# Fitting a minibinder to a DUF1318 protein

A binder at this site faces a mixed chemical problem. The surface, mostly helical with a short loop, sets greasy leucine, isoleucine and valine side chains among polar amides and charged lysines. Covering the greasy ones can pay, but polar groups that lose their water need new partners.

The target is a DUF1318 domain-containing protein from Gammaproteobacteria: MKASKLLVTFTALSMAFSAWALSLDSAKNQGLVGETASGYLAAVSSNAQVQALIDDVNAKRKAKYQQLAKKNGISLSQVEALAGKKAIEKTAKGHYVKVNGSWVKK

The starting design is an 81-residue minibinder: SLSSKEAVRILESLLKDIIRIIEEAKKAGPSMKELKAIRKELEKIVREAEETVRQGPTPESRALLNEVKMNYVAFYFQYFD

Backbone model:
């Protein structure tokens, strides 16, 4: 009885800390997310924590791409394509990129 | 104002210049101070391209301006993102 109550409490606390600890670099190192030609992250292996990270990073990226498109007088889709090309080119060895609909480890 | 042919010729030259400067920068491995100086040079090319289109506005001159701007934004993602 005592061990099962402590285990549940400890497990719930550990899950909360794990959700707060997941960074983009960690997610890429674990092969959970990768770059795409669209300029946005996608899940290689998805769960709620991974999807929350992706949604947050992609929202911030979109805001930046919109600002760059406006500042430079080109379309959002053109900025996204340029960003995606650079993100794929700059992806470190061992991290994932999406090529022709398939995940490829650099 | 410029004729369509004159505007396109100037824009093609500006496009070649921005591509060349960026490729030279990639090979040279410039410092941040040098990158900031290169960025100012590229911004001048973009302004010259914008003025050229203002003096000769056609679908072709606008498309070349877009290509110049695309090269500038690609340089931004390479070095300033």
């Amino acid at each position: 009885m005592k061990a099962s109550k402590l285990l549940v409490t400890f497990t719930a606390l550990s899950m909360a800390f794990s959700a707060w600890a997941l960074s983009l670099d960690s997610a890429k190192n674990q092969g959970l997310v990768g770059e795409t030609a669209s300029g946005y992250l996608a899940a290689v292996s998805s769960n709620a924590q991974v999807q929350a990270l992706i949604d947050d990073v992609n929202a911030k990226r979109k805001a930046k791409y919109q600002q760059l498109a406006k500042k430079n007088g080109i379309s959002l889709s053109q900025v996204e394509a340029l960003a995606g090309k650079k993100a794929i080119e700059k992806t470190a060895k061992g991290h994932y990129v999406k090529v022709n609909g398939s995940w490829v480890k650099k | 104002s410029l004729s369509s042919k004159e505007a396109v010729r100037i824009l093609e030259s500006l496009l070649k210049d921005i591509i060349r400067i960026i490729e030279e920068a990639k090979k040279a491995g410039p410092s941040m101070k040098e990158l900031k100086a290169i960025r100012k040079e590229l911004e001048k090319i973009v302004r010259e391209a914008e003025e050229t289109v203002r003096q000769g506005p056609t679908p072709e001159s606008r498309a070349l301006l877009n290509e110049v701007k695309m090269n500038y934004v690609a340089f931004y993602f390479q070095y300033f993102d």

Every structure and effect here comes from comparing computed models, with nothing measured. Each mutant carries two edits to the binder and is compared with the template, the best design so far. Edits lie in the binder's third helix unless placed elsewhere.

## 1. N66H and K69L

Problem: Binder N66 hydrogen-bonds to target Q78, and binder K69 rests against target N72 and I74. Would N66H with K69L be expected to raise or lower binding?

Solution: Lower it, most likely, and by a lot. H66 keeps the hydrogen bond and adds target I74, but L69 and binder Y72 both lose target N72. Leucine may be too short and nonpolar for this edge.

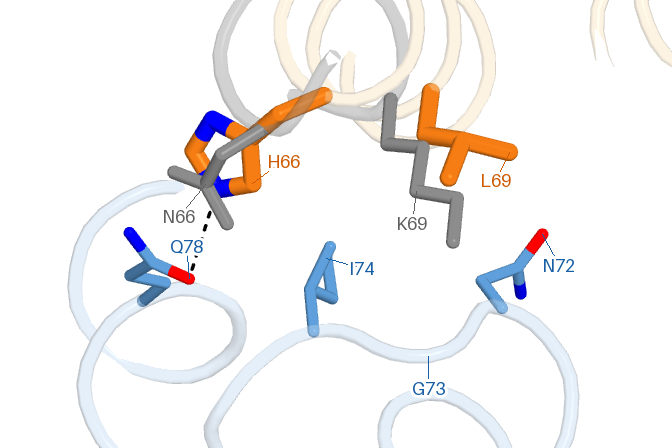
K69L and N66H near target N72, I74 and Q78, with old side chains gray, new ones orange and target residues blue. These views use one predicted model apiece and draw its polar contacts as dashes; the text counts only contacts that most of the models share.

## 2. Y72D and F77H

Problem: Binder Y72 touches target N72, while binder F77 nestles among target Y65, L68, V79, L82, A83 and K86. Tell me what Y72D with F77H does to predicted affinity.

Solution: Lowers it sharply, and no reliable pose emerges. Polar histidine plausibly suits that greasy pocket poorly, though the aspartate may share the blame.

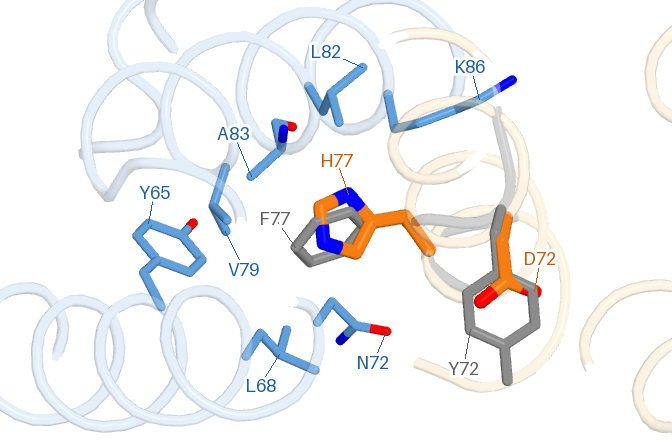
F77H and Y72D overlaid on the template's pose, near target L68, N72 and L82.

## 3. F77E and Q78I

Problem: Binder F77 fills the pocket, and binder Q78 hydrogen-bonds to target K86. Do F77E and Q78I push modelled affinity up or down?

Solution: Far down. E77 forms a salt bridge with target K86 and keeps L68 but abandons the remaining pocket, while I78 only grazes the target. An ion pair apparently cannot repay the lost nonpolar contact.

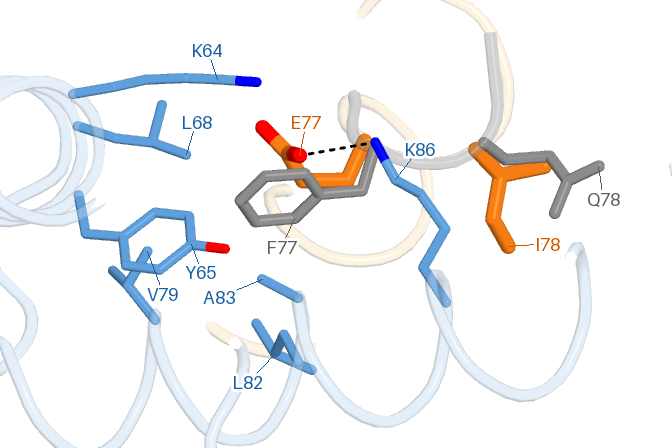
F77E and Q78I near target L68, L82 and K86.

## 4. N66D and Y72I

Problem: Binder N66 bonds to target Q78, and binder Y72 meets target N72. Should N66D with Y72I raise or lower predicted binding?

Solution: Lower it greatly. The hydrogen bond disappears, D66 just brushes target I74, and I72 scarcely reaches target N72. Either loss could matter.

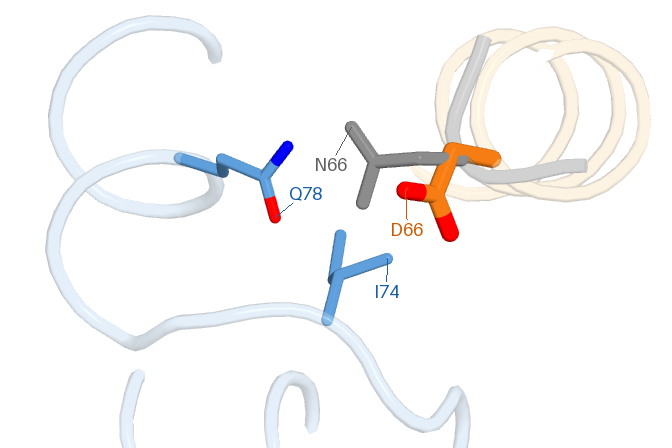
N66D near target I74 and Q78.

## 5. N66Y and Q78S

Problem: Binder N66 and Q78 hydrogen-bond to target Q78 and K86, respectively. What do N66Y and Q78S do to computed affinity?

Solution: They lower it steeply. Both bonds survive, and Y66 also lies against target I74 and Q78, so the contacts leave this drop unexplained.

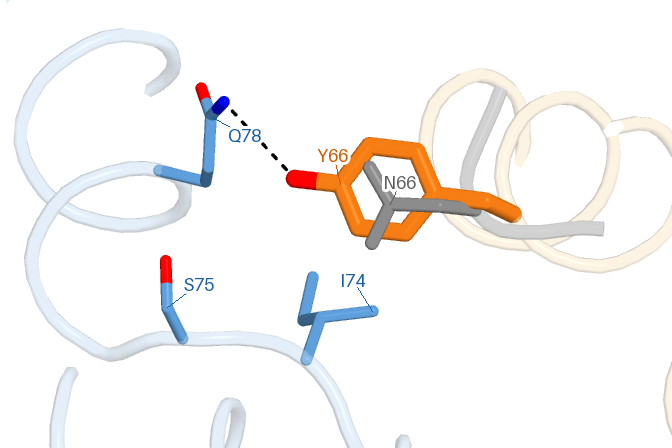
N66Y near target I74, S75 and Q78.

## 6. K69L and Q78D

Problem: Binder K69 contacts target N72 and I74, and binder Q78 bonds to target K86. In your view, do K69L and Q78D move predicted affinity up or down?

Solution: Far down, with no dependable pose. K69L has now featured in two large losses, which makes it a suspect, although it never appears alone.

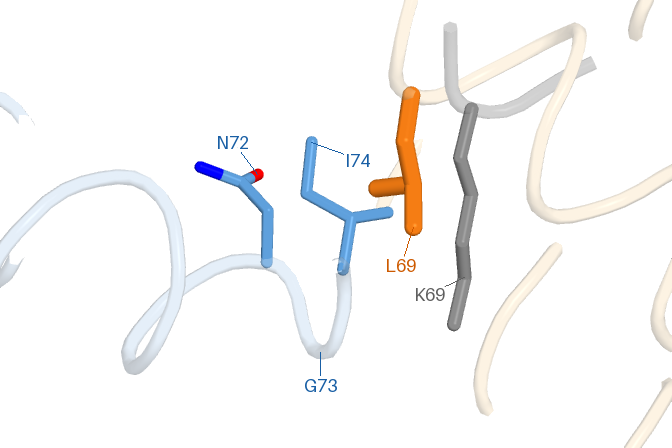
K69L near target N72, G73 and I74.

## 7. V73S and A74V

Problem: Binder V73 sits against target N72, I74 and L82, while binder A74 skims target L82 and K86. Would V73S with A74V be expected to strengthen or weaken binding?

Solution: Weaken it severely, most likely, and the model cannot place the binder with confidence. Serine probably leaves a greasy patch poorly covered, and valine could add crowding.

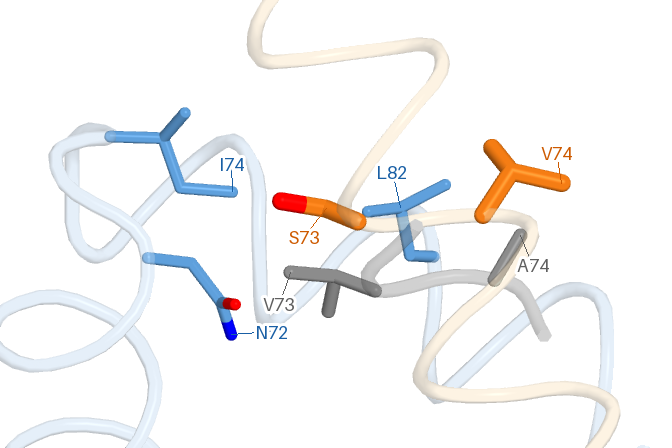
V73S and A74V near target N72, I74 and L82.

## 8. K26M and A74Q

Problem: Binder K26, in the first helix, lies near the like charge of target K86, and binder A74 hardly meets the target. Tell me how K26M with A74Q changes predicted affinity.

Solution: Lowers it. M26 makes no lasting contact, and Q74 reaches target L82. Removing a repulsion sounds helpful, but placing an amide against leucine may cost more.

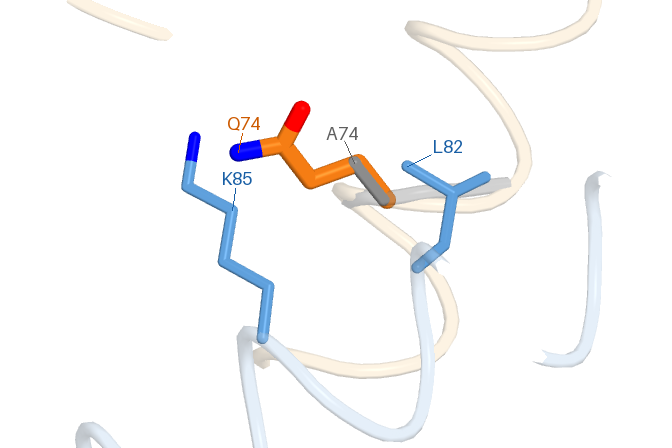
A74Q near target L82 and K85.

## 9. M70A and F77A

Problem: Binder M70 covers target Q78 and L82, and binder F77 occupies the pocket. Which way do M70A and F77A push modelled affinity?

Solution: Far down, leaving no trustworthy pose. Two methyl groups presumably cannot replace the surface that these large side chains bury.

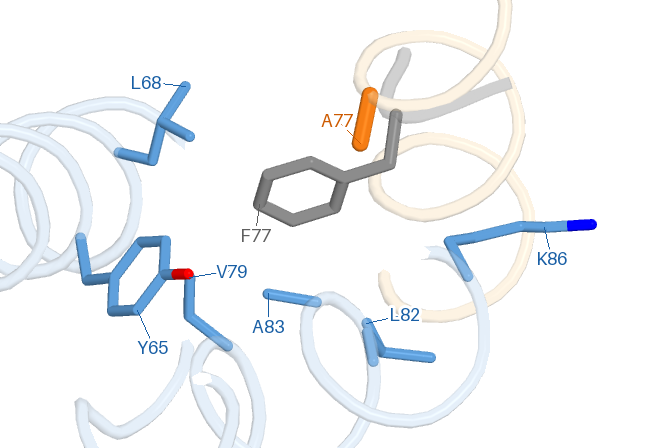
F77A overlaid on the template's pose, near target L68, V79 and L82.

## 10. R39E and M70R

Problem: Binder R39, in the second helix, is near the like charge of target K71, and binder M70 lies over target Q78 and L82. Should R39E with M70R raise or lower predicted binding?

Solution: Lower it. E39 finds no steady partner, and R70 keeps target L82 but loses Q78. Arginine may fit less well here, and a new backbone hydrogen bond between binder D81 and target K90 does not compensate.

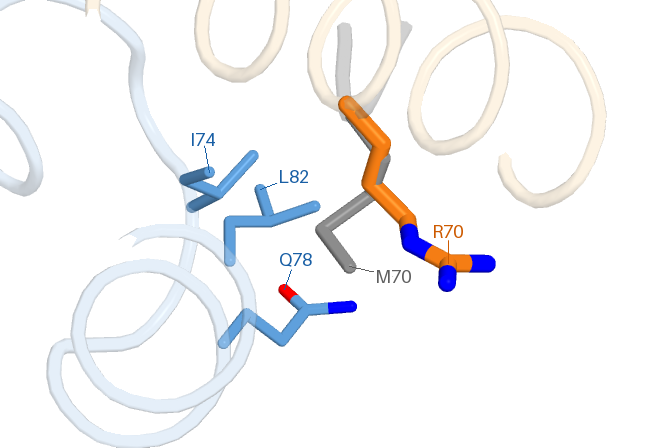
M70R near target I74, Q78 and L82.

## 11. F77L and D81V

Problem: Binder F77 holds the pocket, and binder D81, in the terminal loop, forms a salt bridge with target K64. What do F77L and D81V do to computed affinity?

Solution: They raise it, and this mutant becomes the template. L77 contacts target L68, L82 and A83, with a backbone hydrogen bond to target K86, while V81 leans on target K64. Leucine may settle more comfortably while keeping the pocket nonpolar, but the credit belongs to the pair.

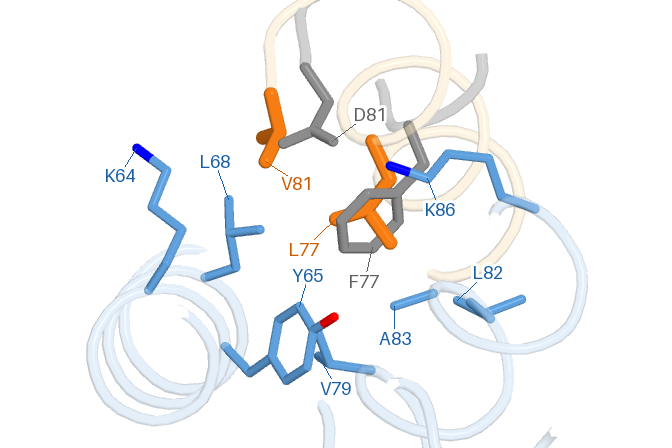
F77L and D81V near target K64, L68, L82 and A83.

## 12. N66L and V73S

Problem: Binder N66 now only brushes target I74 and Q78, while binder V73 contacts target N72, I74, V79 and L82. Do N66L and V73S send predicted affinity up or down?

Solution: Far down. L66 stays marginal. S73 hydrogen-bonds to target N72 and touches L68 but gives up I74, V79 and L82, again suggesting that this position needs nonpolar contact.

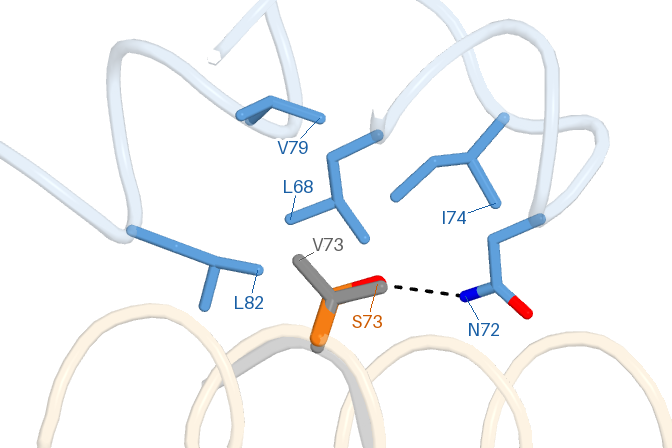
V73S near target L68, N72, I74 and L82.

## 13. M70S and V73M

Problem: Binder M70 touches target Q78 and L82, and binder V73 covers the patch around target I74. Would M70S with V73M be expected to raise or lower binding?

Solution: Lower it considerably, most likely. S70 loses steady contact, and although M73 keeps most of valine's partners, the pose shifts and binder K69, Y72 and V81 lose contacts. Serine may be too short, methionine too long, or both.

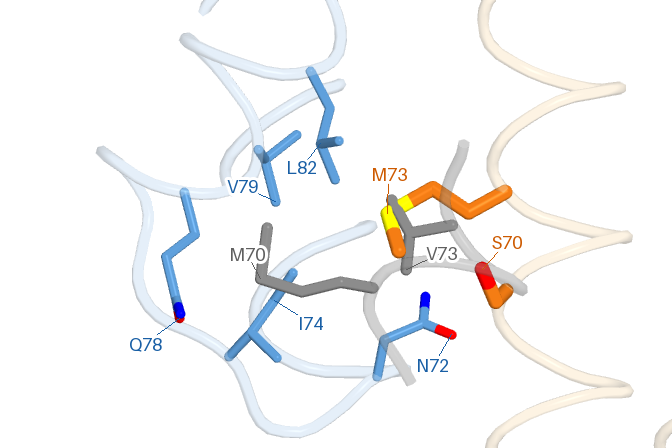
V73M and M70S near target I74, Q78 and L82.

## 14. K69R and M70K

Problem: Binder K69 lies against target N72 and I74, and binder M70 against target Q78 and L82. Tell me what K69R with M70K does to predicted affinity.

Solution: Raises it, and both edits join the template. R69 hydrogen-bonds to the backbone of target N72 and G73 while contacting G73 and I74, and K70 keeps methionine's partners. Arginine's several donors probably suit the exposed carbonyls there, while lysine's carbon chain can stand in for methionine.

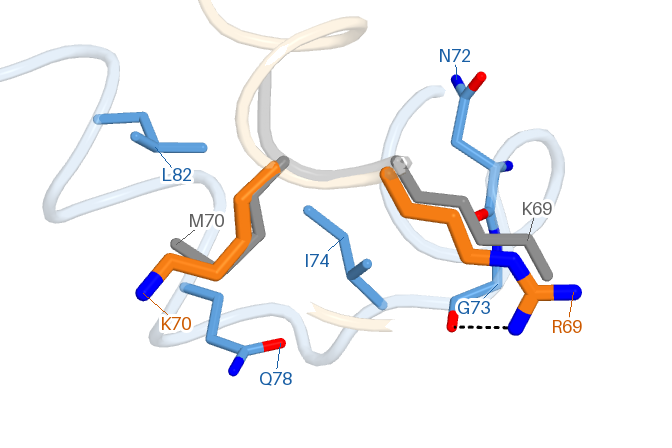
K69R and M70K near target N72, G73, I74, Q78 and L82.

## 15. R69H and Q78E

Problem: Binder R69 bonds to the backbone of target N72 and G73. Binder Q78 now touches target K86 and makes a backbone hydrogen bond with target K90. Which way do R69H and Q78E push modelled affinity?

Solution: Down. H69 keeps target N72 and I74 but loses G73, while E78 gains a salt bridge with target K90. That exposed ion pair may be worth less than arginine's reach.

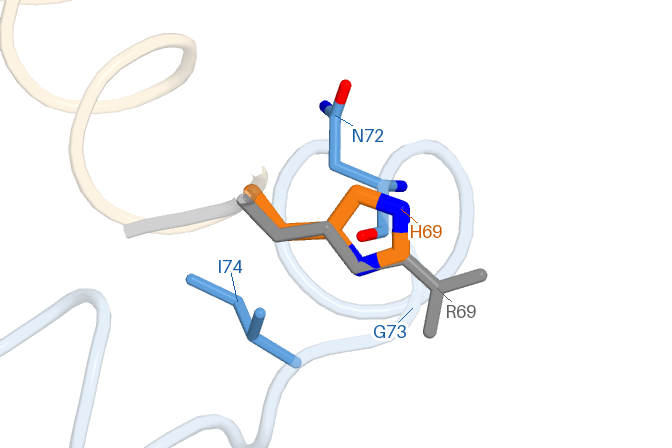
R69H near target N72, G73 and I74.

## 16. N66T and K70E

Problem: Binder N66 skims target I74 and Q78, and binder K70 covers target Q78 and L82. Should N66T with K70E raise or lower predicted binding?

Solution: Lower it. T66 remains peripheral, and E70 hydrogen-bonds to target Q78 while touching L82. Glutamate's shorter chain may bring its charge too close to that leucine.

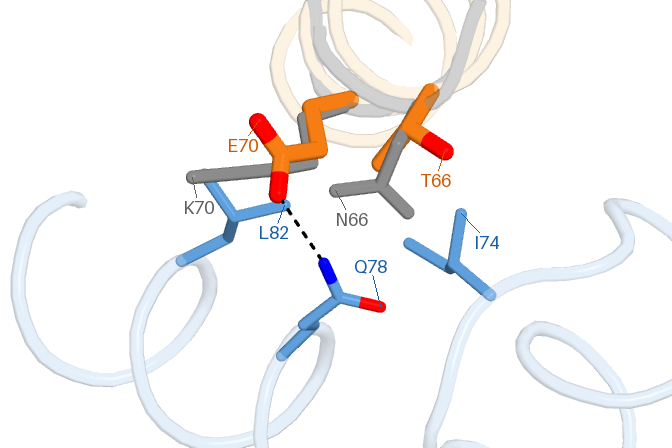
K70E and N66T near target I74, Q78 and L82.

## 17. Y72F and Q78Y

Problem: Binder Y72 rests on target N72, and binder Q78 meets target K86 and K90. What do Y72F and Q78Y do to computed affinity?

Solution: They raise it, and both are carried forward. F72 keeps target N72, so the hydroxyl seems dispensable. Y78 retains the backbone bond and lies against target K90, plausibly setting its ring along the lysine's carbon chain. The gain comes despite binder V81 leaving target K64, and binder K26 also escapes the like charge of target K86.

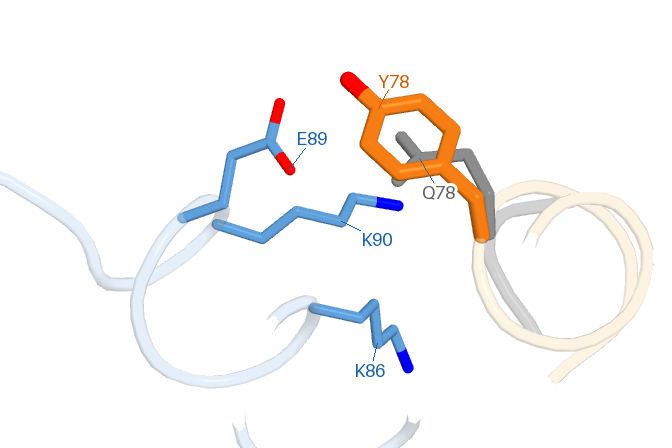
Q78Y near target K86, E89 and K90.

## 18. L77F and Y78Q

Problem: Binder L77 contacts target L68, L82 and A83, and binder Y78 lies along target K90. Do L77F and Y78Q, which restore the starting residues, push predicted affinity up or down?

Solution: Far down. F77 regains its wider pocket contacts, and Q78 hydrogen-bonds to target K86 but no longer covers K90. The contacts do not explain so large a drop, though it supports keeping leucine and tyrosine together.

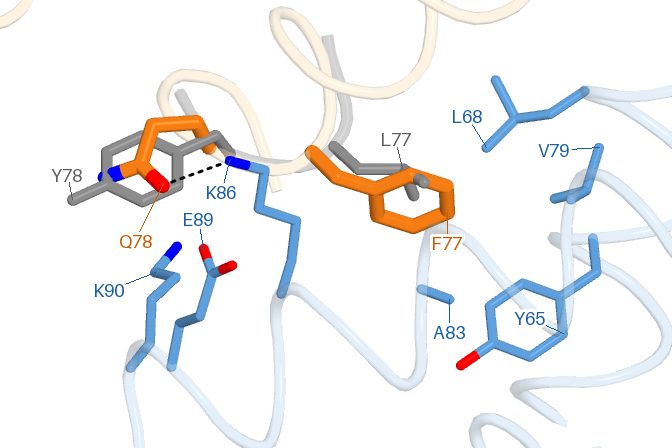
L77F and Y78Q near target L68, A83, K86 and K90.

## What this target wants

The best design is mutant 17, which carries K69R, M70K, Y72F, F77L, Q78Y and D81V. It has a confidently modelled interface and is predicted to bind far better than the start.

Its sequence is: SLSSKEAVRILESLLKDIIRIIEEAKKAGPSMKELKAIRKELEKIVREAEETVRQGPTPESRALLNEVRKNFVAFYLYYFV

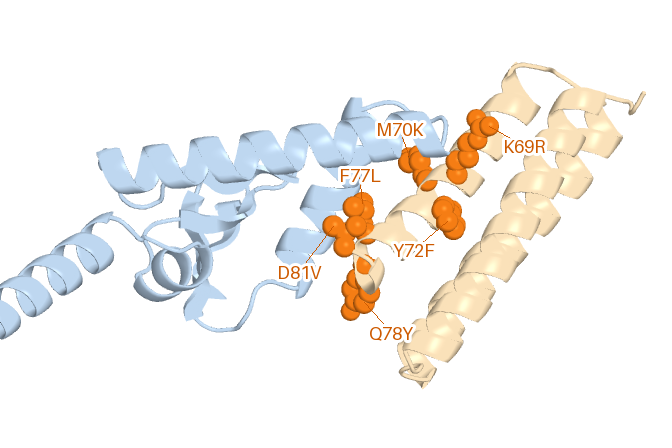
The final complex, with the target pale blue, the binder pale orange and side chains that differ from the start as orange spheres.

The predictions favor an interface carried by the binder's third helix, with a nonpolar center: compact valine at 73 against target I74 and L82, and leucine at 77 against target L68, L82 and A83. Binder Y76, never edited, also covers target L68.

Around that center, they favor arginine at binder 69 for the backbone of target N72 and G73, a long unbranched chain such as lysine at 70 over target Q78 and L82, and aromatic rings at 72 and 78 against target N72 and K90. Binder N66 and K26 are worth keeping: in the final model they form a hydrogen bond to target Q78 and a salt bridge with target E89, respectively.

The predictions disfavor polar or tiny residues at binder 73 and 77, short ones at 69 and 70, and acids added simply because the target is rich in lysine. Since the edits all come in pairs, each preference remains an inference.